Scientist: The target is a DUF2383 domain-containing protein from Eubacteriales.

Target sequence: MEQNCNVALLNEIYQNSKMGIDAIDTVSKKVDDRQLKSDLTTQSEQYSQFASQARQELAQRGTAPIDNGPLSKASLWSSIQFNTLIDSTPSHIAEMMINGSTMGIVQMTKQVREHSDIDDPVRNMASRLIRQEQDNIERMKQYL

Starting minibinder sequence: DEEFVEYFAQFFQQLRQMLAAIEEKSGENNEEENQEAKDRLRRQLESAIRVIDRREKKGGDSEKAKEIRSIFKELIDFLLEALEEEEEQ

Structure prediction before any mutation:
Amino acid sequence: MEQNCNVALLNEIYQNSKMGIDAIDTVSKKVDDRQLKSDLTTQSEQYSQFASQARQELAQRGTAPIDNGPLSKASLWSSIQFNTLIDSTPSHIAEMMINGSTMGIVQMTKQVREHSDIDDPVRNMASRLIRQEQDNIERMKQYL
Amino acid sequence: DEEFVEYFAQFFQQLRQMLAAIEEKSGENNEEENQEAKDRLRRQLESAIRVIDRREKKGGDSEKAKEIRSIFKELIDFLLEALEEEEEQ
Repeated sequence: MEQNCNVALLNEIYQNSKMGIDAIDTVSKKVDDRQLKSDLTTQSEQYSQFASQARQELAQRGTAPIDNGPLSKASLWSSIQFNTLIDSTPSHIAEMMINGSTMGIVQMTKQVREHSDIDDPVRNMASRLIRQEQDNIERMKQYL
Repeated sequence: DEEFVEYFAQFFQQLRQMLAAIEEKSGENNEEENQEAKDRLRRQLESAIRVIDRREKKGGDSEKAKEIRSIFKELIDFLLEALEEEEEQ
């Protein structure tokens, strides 16, 4: 069961990172502001690094990552299309990104606290992702 | 026009809650509850399409409202397709 907890948290890191990449891919097409687009690109690269690290750690434990399901991906895409149809200003896009990062922090924090026997590499990866999401929130606040 | 947009803003907010519930029930422990939640979601998506179709048949919407209505229907159809794909596993 200890192995299952580590794999579960690694998959959470992988899935949240992939959702972040998908969100940025979708929303970047709506962004005209050069600075915001640049910040989002950097943020997407950070998510890509977390997804890669989680996949690599899962592989070392003999498992493949579990992708986000079709419904989850479609919901994200549809939510972004709907919200940017109403308002695609940098302020609104930043608000959407802040909300997403906040949800990711909450989910990751709960996962880490629910499982007390997490390997150090996995715990450190989760902590780094949480810290990165906090930094992303502060960066997005500049556009509000 | 704004009442229509507000209706779907509330619908997507409720949708997010329903999807969170489905994701939480995912797995072997609650397969029956997970399927029931997906069935409820499908019915609400189909009901939303019927609301959109009824409004289209009534007419009277501005050109902007017609565009918004078309986009909402496309998003709901996309979600229905994704739901069917997820159930096929």

Colleague: Every structure and every effect on binding here comes from computation, not from experiment.

Scientist: How do the binder mutations F8M and N34A affect recognition of the target?

Colleague: Predicted recognition improves, so this variant becomes the parent. In the binder's first helix, Phe8 only grazes target Phe82, whereas Met8 packs against it, perhaps because a flexible chain fits the ring better. Binder Phe12 also picks up target Ser78 and Ser79. Position 34 has no lasting contact either way, but the two mutations aren't tested separately.

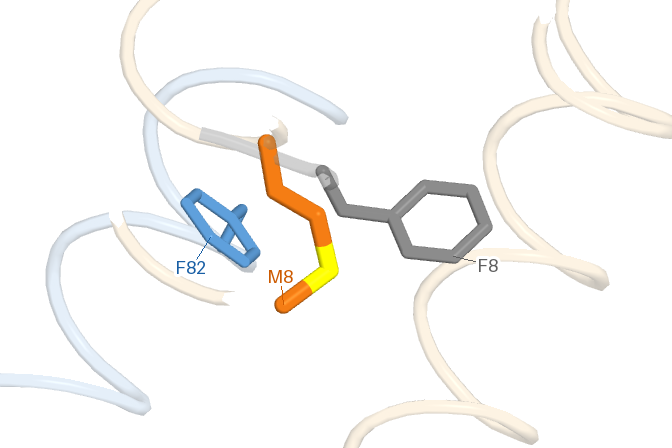
F8M beside target Phe82, with the old side chain gray, the new one orange and target residues blue. Throughout, dashed lines are the polar contacts of just the one model drawn; the text goes by what most predictions agree on, which may be fewer bonds.

Scientist: How does binding shift, if at all, with F12K, L15T and E85L?

Colleague: The prediction shifts sharply downward. Binder Phe12 covers target Ser78, Ser79 and Phe82, while Lys12 keeps only Phe82. Thr15 loses the leucine's light touch on target Ser75, and position 85 stays against target Pro70. Trading a ring for a charge on this largely nonpolar face is a likely cost.

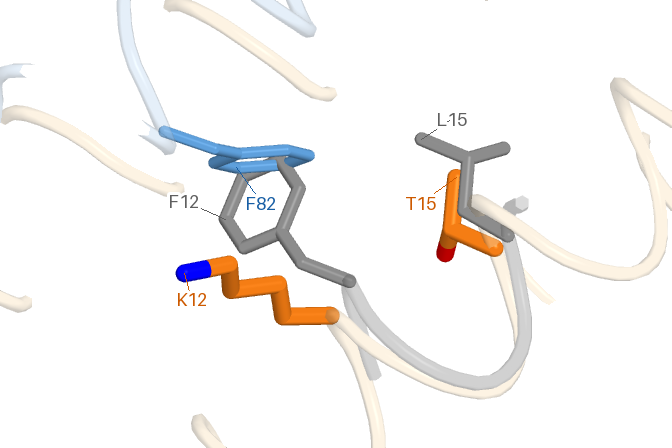
F12K and L15T near target Phe82, with the old binder laid onto the new pose.

Scientist: Does the variant with L15N, L75H and A82L gain or lose affinity?

Colleague: It loses a great deal of predicted affinity, and no reliable pose emerges. In the parent, Leu75 of the third helix lies against target Trp77, Ser78 and Phe82, Ala82 meets target Leu71, and Leu15 brushes target Ser75. Added polarity or crowding could be responsible.

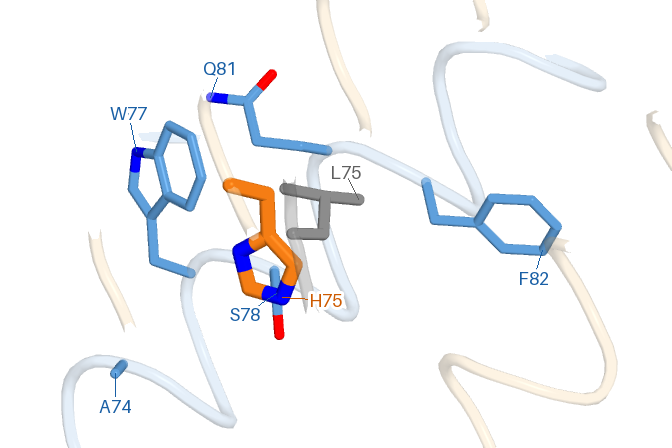
L75H with target Ala74, Trp77, Ser78, Gln81 and Phe82.

Scientist: For A9F with F12H, which way does binding go?

Colleague: Steeply downward, in the model. Binder Phe9 packs on target Phe82 and Ile86, where alanine hardly reached, and His12 keeps Phe82 and hydrogen-bonds to target Ser78. But position 12 loses target Ser79, and binder Met8, Arg16 and Leu41 lose contacts too. The new interactions apparently don't compensate.

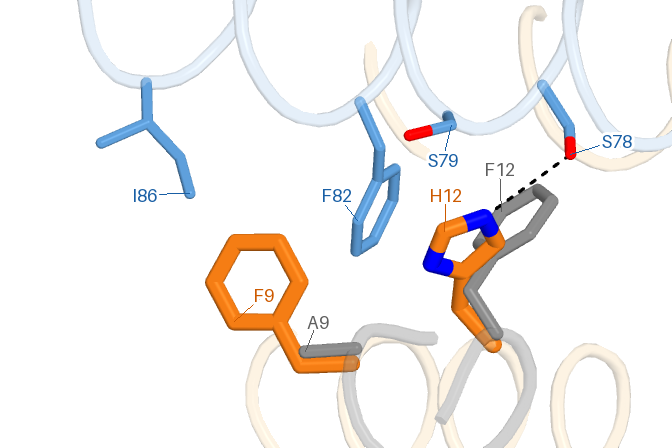
F12H and A9F with target Ser78, Ser79, Phe82 and Ile86, the old binder laid onto the new pose.

Scientist: Do S26V, I68F and E74R make the binder stickier?

Colleague: Yes, it is predicted to be stickier, and this becomes the parent. In the binder's third helix, Ile68 scarcely reaches target Leu85, while Phe68 rests against it. Positions 26 and 74 make no stable target contact before or after, so the larger hydrophobic side chain is a plausible, though unproven, explanation.

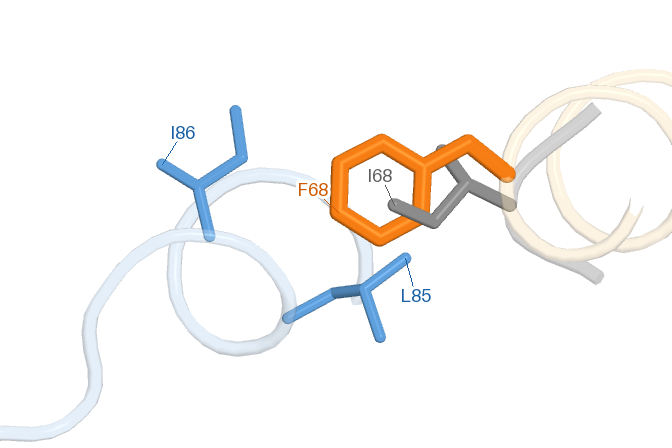
I68F beside target Leu85 and Ile86.

Scientist: Would the variant with R16E, L19I and L41Q bind less well than the parent?

Colleague: Yes, far less well by prediction. Binder Arg16 lies against target Met103, whereas Glu16 instead hydrogen-bonds to target Ser79. Ile19 keeps the leucine's contacts with target Leu71 and Ser72. In the binder's second helix, Gln41 gives up the packing on Leu71. A hydrogen bond seems a poor exchange for that nonpolar cover.

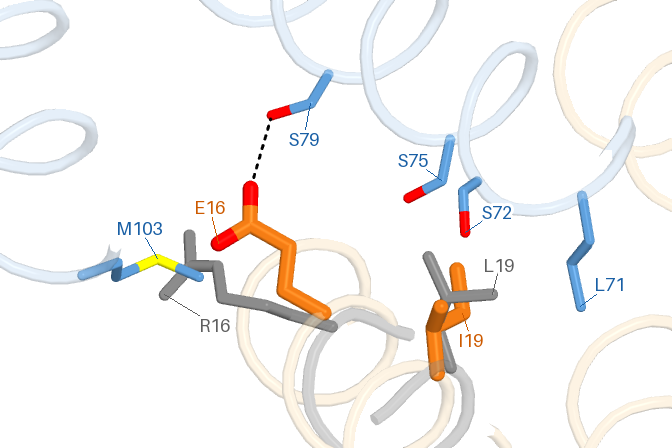
L19I and R16E with target Leu71, Ser72, Ser75, Ser79 and Met103.

Scientist: What do F12H, N29G and R54K do to recognition?

Colleague: Predicted recognition suffers badly. Binder His12 holds target Phe82 but lets go of Ser78 and Ser79, and binder Met8, Leu15 and Leu41 lose contacts. Neither loop position 29 nor second-helix position 54 engages the target, so suspicion falls on the smaller, more polar ring at 12.

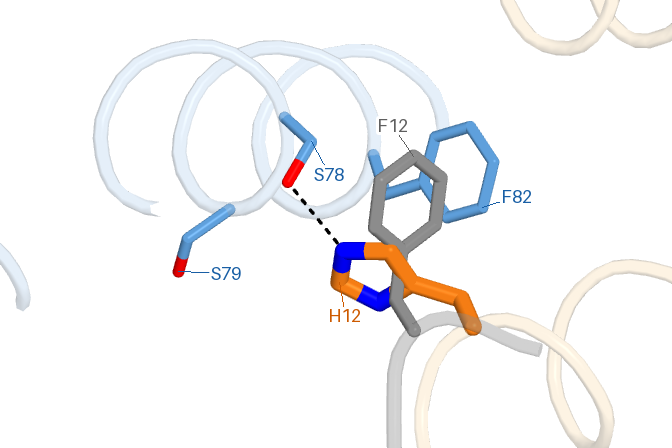
F12H with target Ser78, Ser79 and Phe82, the old binder laid onto the new pose.

Scientist: And how does binding shift with F12H, K25L and D77E?

Colleague: It shifts far downward in the model. Binder His12 again keeps only target Phe82, while binder positions 25 and 77 stay out of steady contact. A similar loss with different accompanying mutations strengthens the inference that Phe12 matters.

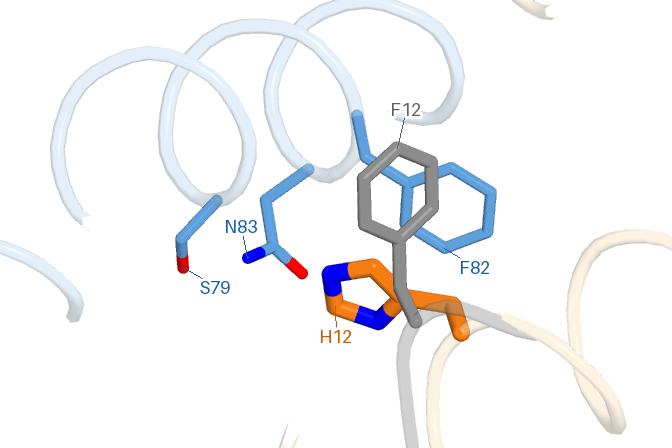
F12H with target Ser79, Phe82 and Asn83, the old binder laid onto the new pose.

Scientist: Is affinity gained or lost with V5L, L41F and F78D?

Colleague: It loses predicted affinity. Binder Phe78 packs on target Ala74 and Trp77, but Asp78 holds neither, as one might expect of a short, charged side chain facing nonpolar ones. Binder Leu5 has a looser hold on target Ile86 than valine does, and Phe41 preserves the contact with target Leu71.

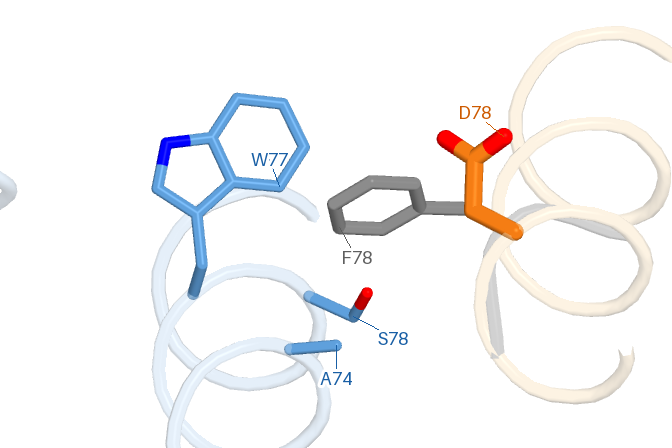
F78D with target Ala74, Trp77 and Ser78.

Scientist: Which direction does binding take with F12H, L79V and L83Q?

Colleague: Strongly downward, as computed, and the pose moves. Here binder His12 keeps the phenylalanine's contacts and hydrogen-bonds to target Ser78. However, Val79 loses the leucine's packing on target Ala74, Ser75 and Ser78, and Gln83 loses target Leu71. The third helix probably loses its grip as these side chains become shorter or polar.

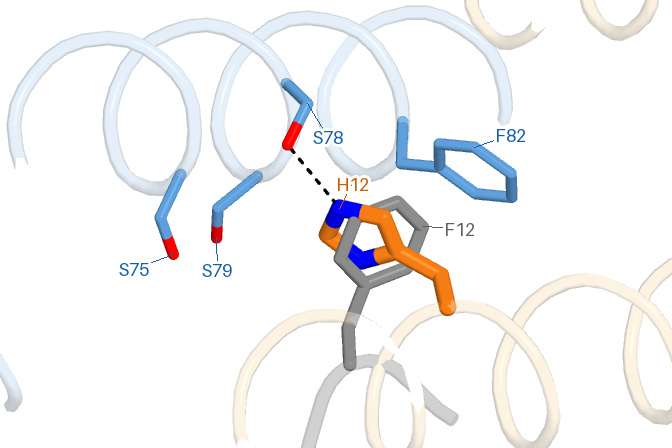
F12H with target Ser75, Ser78, Ser79 and Phe82.

Scientist: Is the binder stickier with F12L, F68M and A82L?

Colleague: No, it is predicted to be much less sticky, with no trustworthy pose. The variant removes the rings that meet target Phe82 and Leu85, and enlarges binder Ala82, which sits near target Pro70, Leu71 and Ala74. Both variants with Leu82 lack a clear pose, which may mean space there is tight.

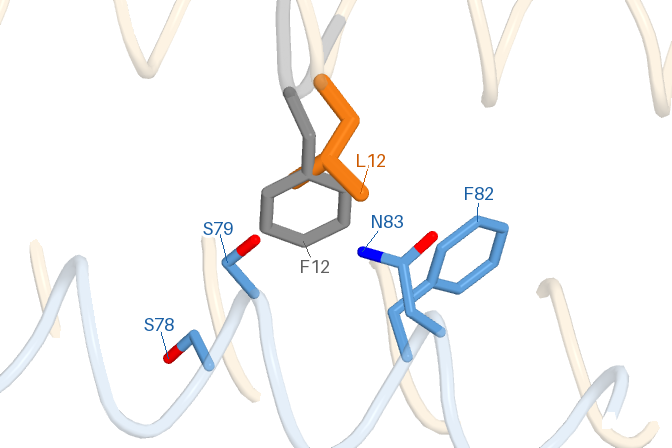
F12L with target Ser78, Ser79, Phe82 and Asn83, the variant laid onto the earlier design's pose.

Scientist: Would N29G, E67T and F72M leave it binding less well than the parent?

Colleague: No, it is expected to bind better, and it becomes the parent. Binder Phe72 has no steady target contact in the outgoing parent, whereas Met72 packs on target Phe82. Binder Ala9 also gains that ring and Phe68 reaches target Ile86, while binder Leu75 trades Phe82 for target Gln81. Positions 29 and 67 don't engage the target. Methionine's flexibility may help again, though it isn't tested alone.

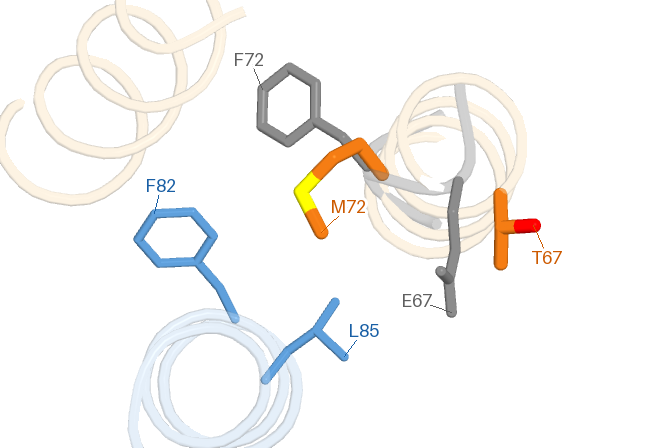
F72M and E67T near target Phe82 and Leu85.

Scientist: What is the effect of F12W and L75A on recognition?

Colleague: Recognition suffers in the prediction. Binder Trp12 keeps target Ser78, Ser79 and Phe82, but its neighbours Met8 and Ala9 lose Phe82. Binder Ala75 retains Ser78 while dropping target Trp77 and Gln81. The bigger ring may displace its neighbours, or the alanine may leave a gap.

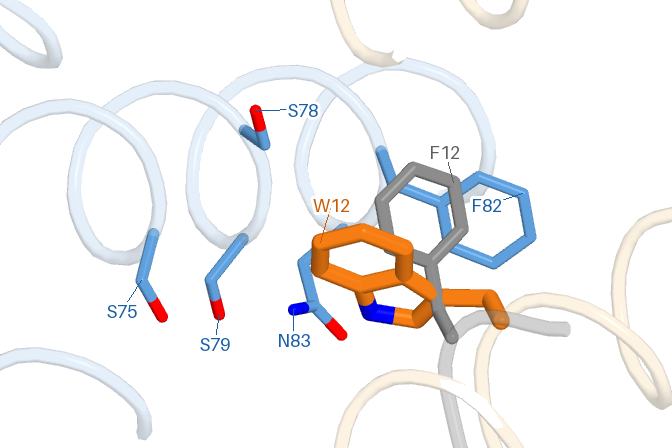
F12W with target Ser75, Ser78, Ser79, Phe82 and Asn83, the old binder laid onto the new pose.

Scientist: Does binding shift with E23D, L79V and L83I?

Colleague: Predicted binding drops a long way. Binder Asp23 adds a hydrogen bond to target Ser72, but Val79 only skims target Leu71, Ala74 and Ser78, and Ile83 hardly meets Leu71. Binder Glu86 also loses its hydrogen bond to that leucine's backbone. Shape seems to matter as well as hydrophobicity, since these beta-branched side chains pack more loosely than the leucines.

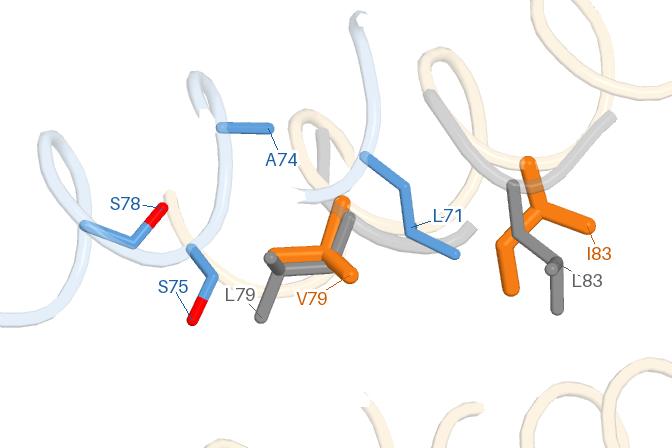
L79V and L83I with target Leu71, Ala74, Ser75 and Ser78.

Scientist: Do A9V and L79Y gain or lose affinity?

Colleague: They bring a large predicted loss. Binder Val9 keeps target Phe82. Tyr79 swaps target Ala74 for Leu71, keeps Ser75 and Ser78, and hydrogen-bonds to Ser75. Meanwhile binder Phe12 loses target Ser78 and Ser79, and Leu15 loses Ser75, so the extra bulk may push the first helix away.

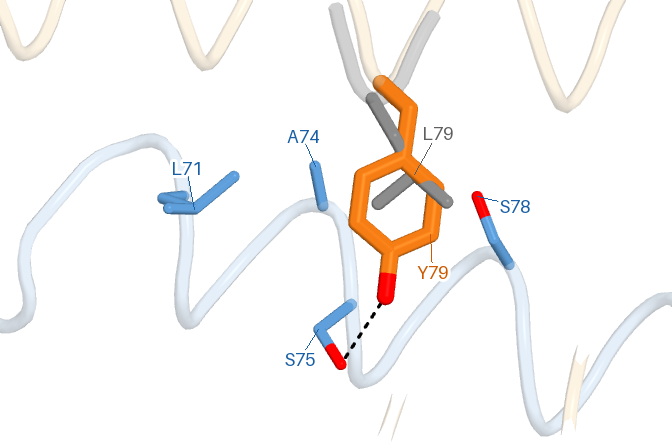
L79Y with target Leu71, Ala74, Ser75 and Ser78.

Scientist: Which way does binding move with F78L, L79H and A82Y?

Colleague: Far downward by prediction, and no dependable pose is found. In the parent, these binder positions cover target Leu71, Ala74, Ser75, Trp77 and Ser78. A polar ring at 79 and a bulky one at 82 may fit poorly, but without a pose that remains a guess.

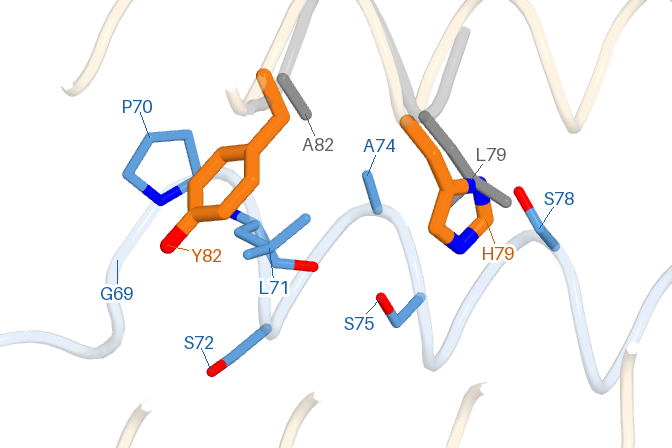
L79H and A82Y near target Pro70, Leu71, Ala74, Ser75 and Ser78, the variant laid onto the earlier design's pose.

Scientist: Which design comes out best overall?

Colleague: The one carrying F8M, S26V, N29G, N34A, E67T, I68F, F72M and E74R. It is predicted to bind far better than the start, with a confidently modelled interface.

Its sequence is: DEEFVEYMAQFFQQLRQMLAAIEEKVGEGNEEEAQEAKDRLRRQLESAIRVIDRREKKGGDSEKAKTFRSIMKRLIDFLLEALEEEEEQ

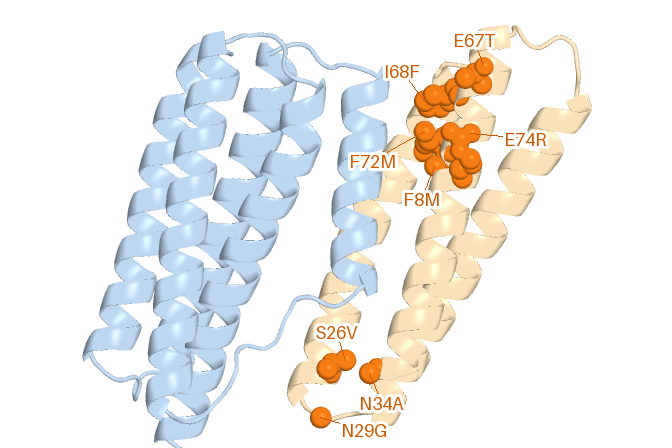
The final complex, with the target pale blue, the binder pale orange and the side chains that differ from the start as orange spheres.

Scientist: So what does this target want from a binder?

Colleague: The predictions favor close nonpolar packing along its helical face from Pro70 to Ile86. Around target Phe82, they favor flexible methionines at binder positions 8 and 72, a small Ala9, and Phe12, with Phe68 extending to target Leu85 and Ile86. Binder Leu75 and Phe78 cover target Trp77, and Leu79 fits against target Ala74, Ser75 and Ser78. Target Leu71 is met by binder leucines 19, 41 and 83, a small Ala82, and a backbone hydrogen bond from Glu86.

The predictions argue against replacing binder Phe12 or Leu79, enlarging Ala82, or giving up packing for a hydrogen bond to a target serine. Because mutations come in groups, each preference for a single position is an inference.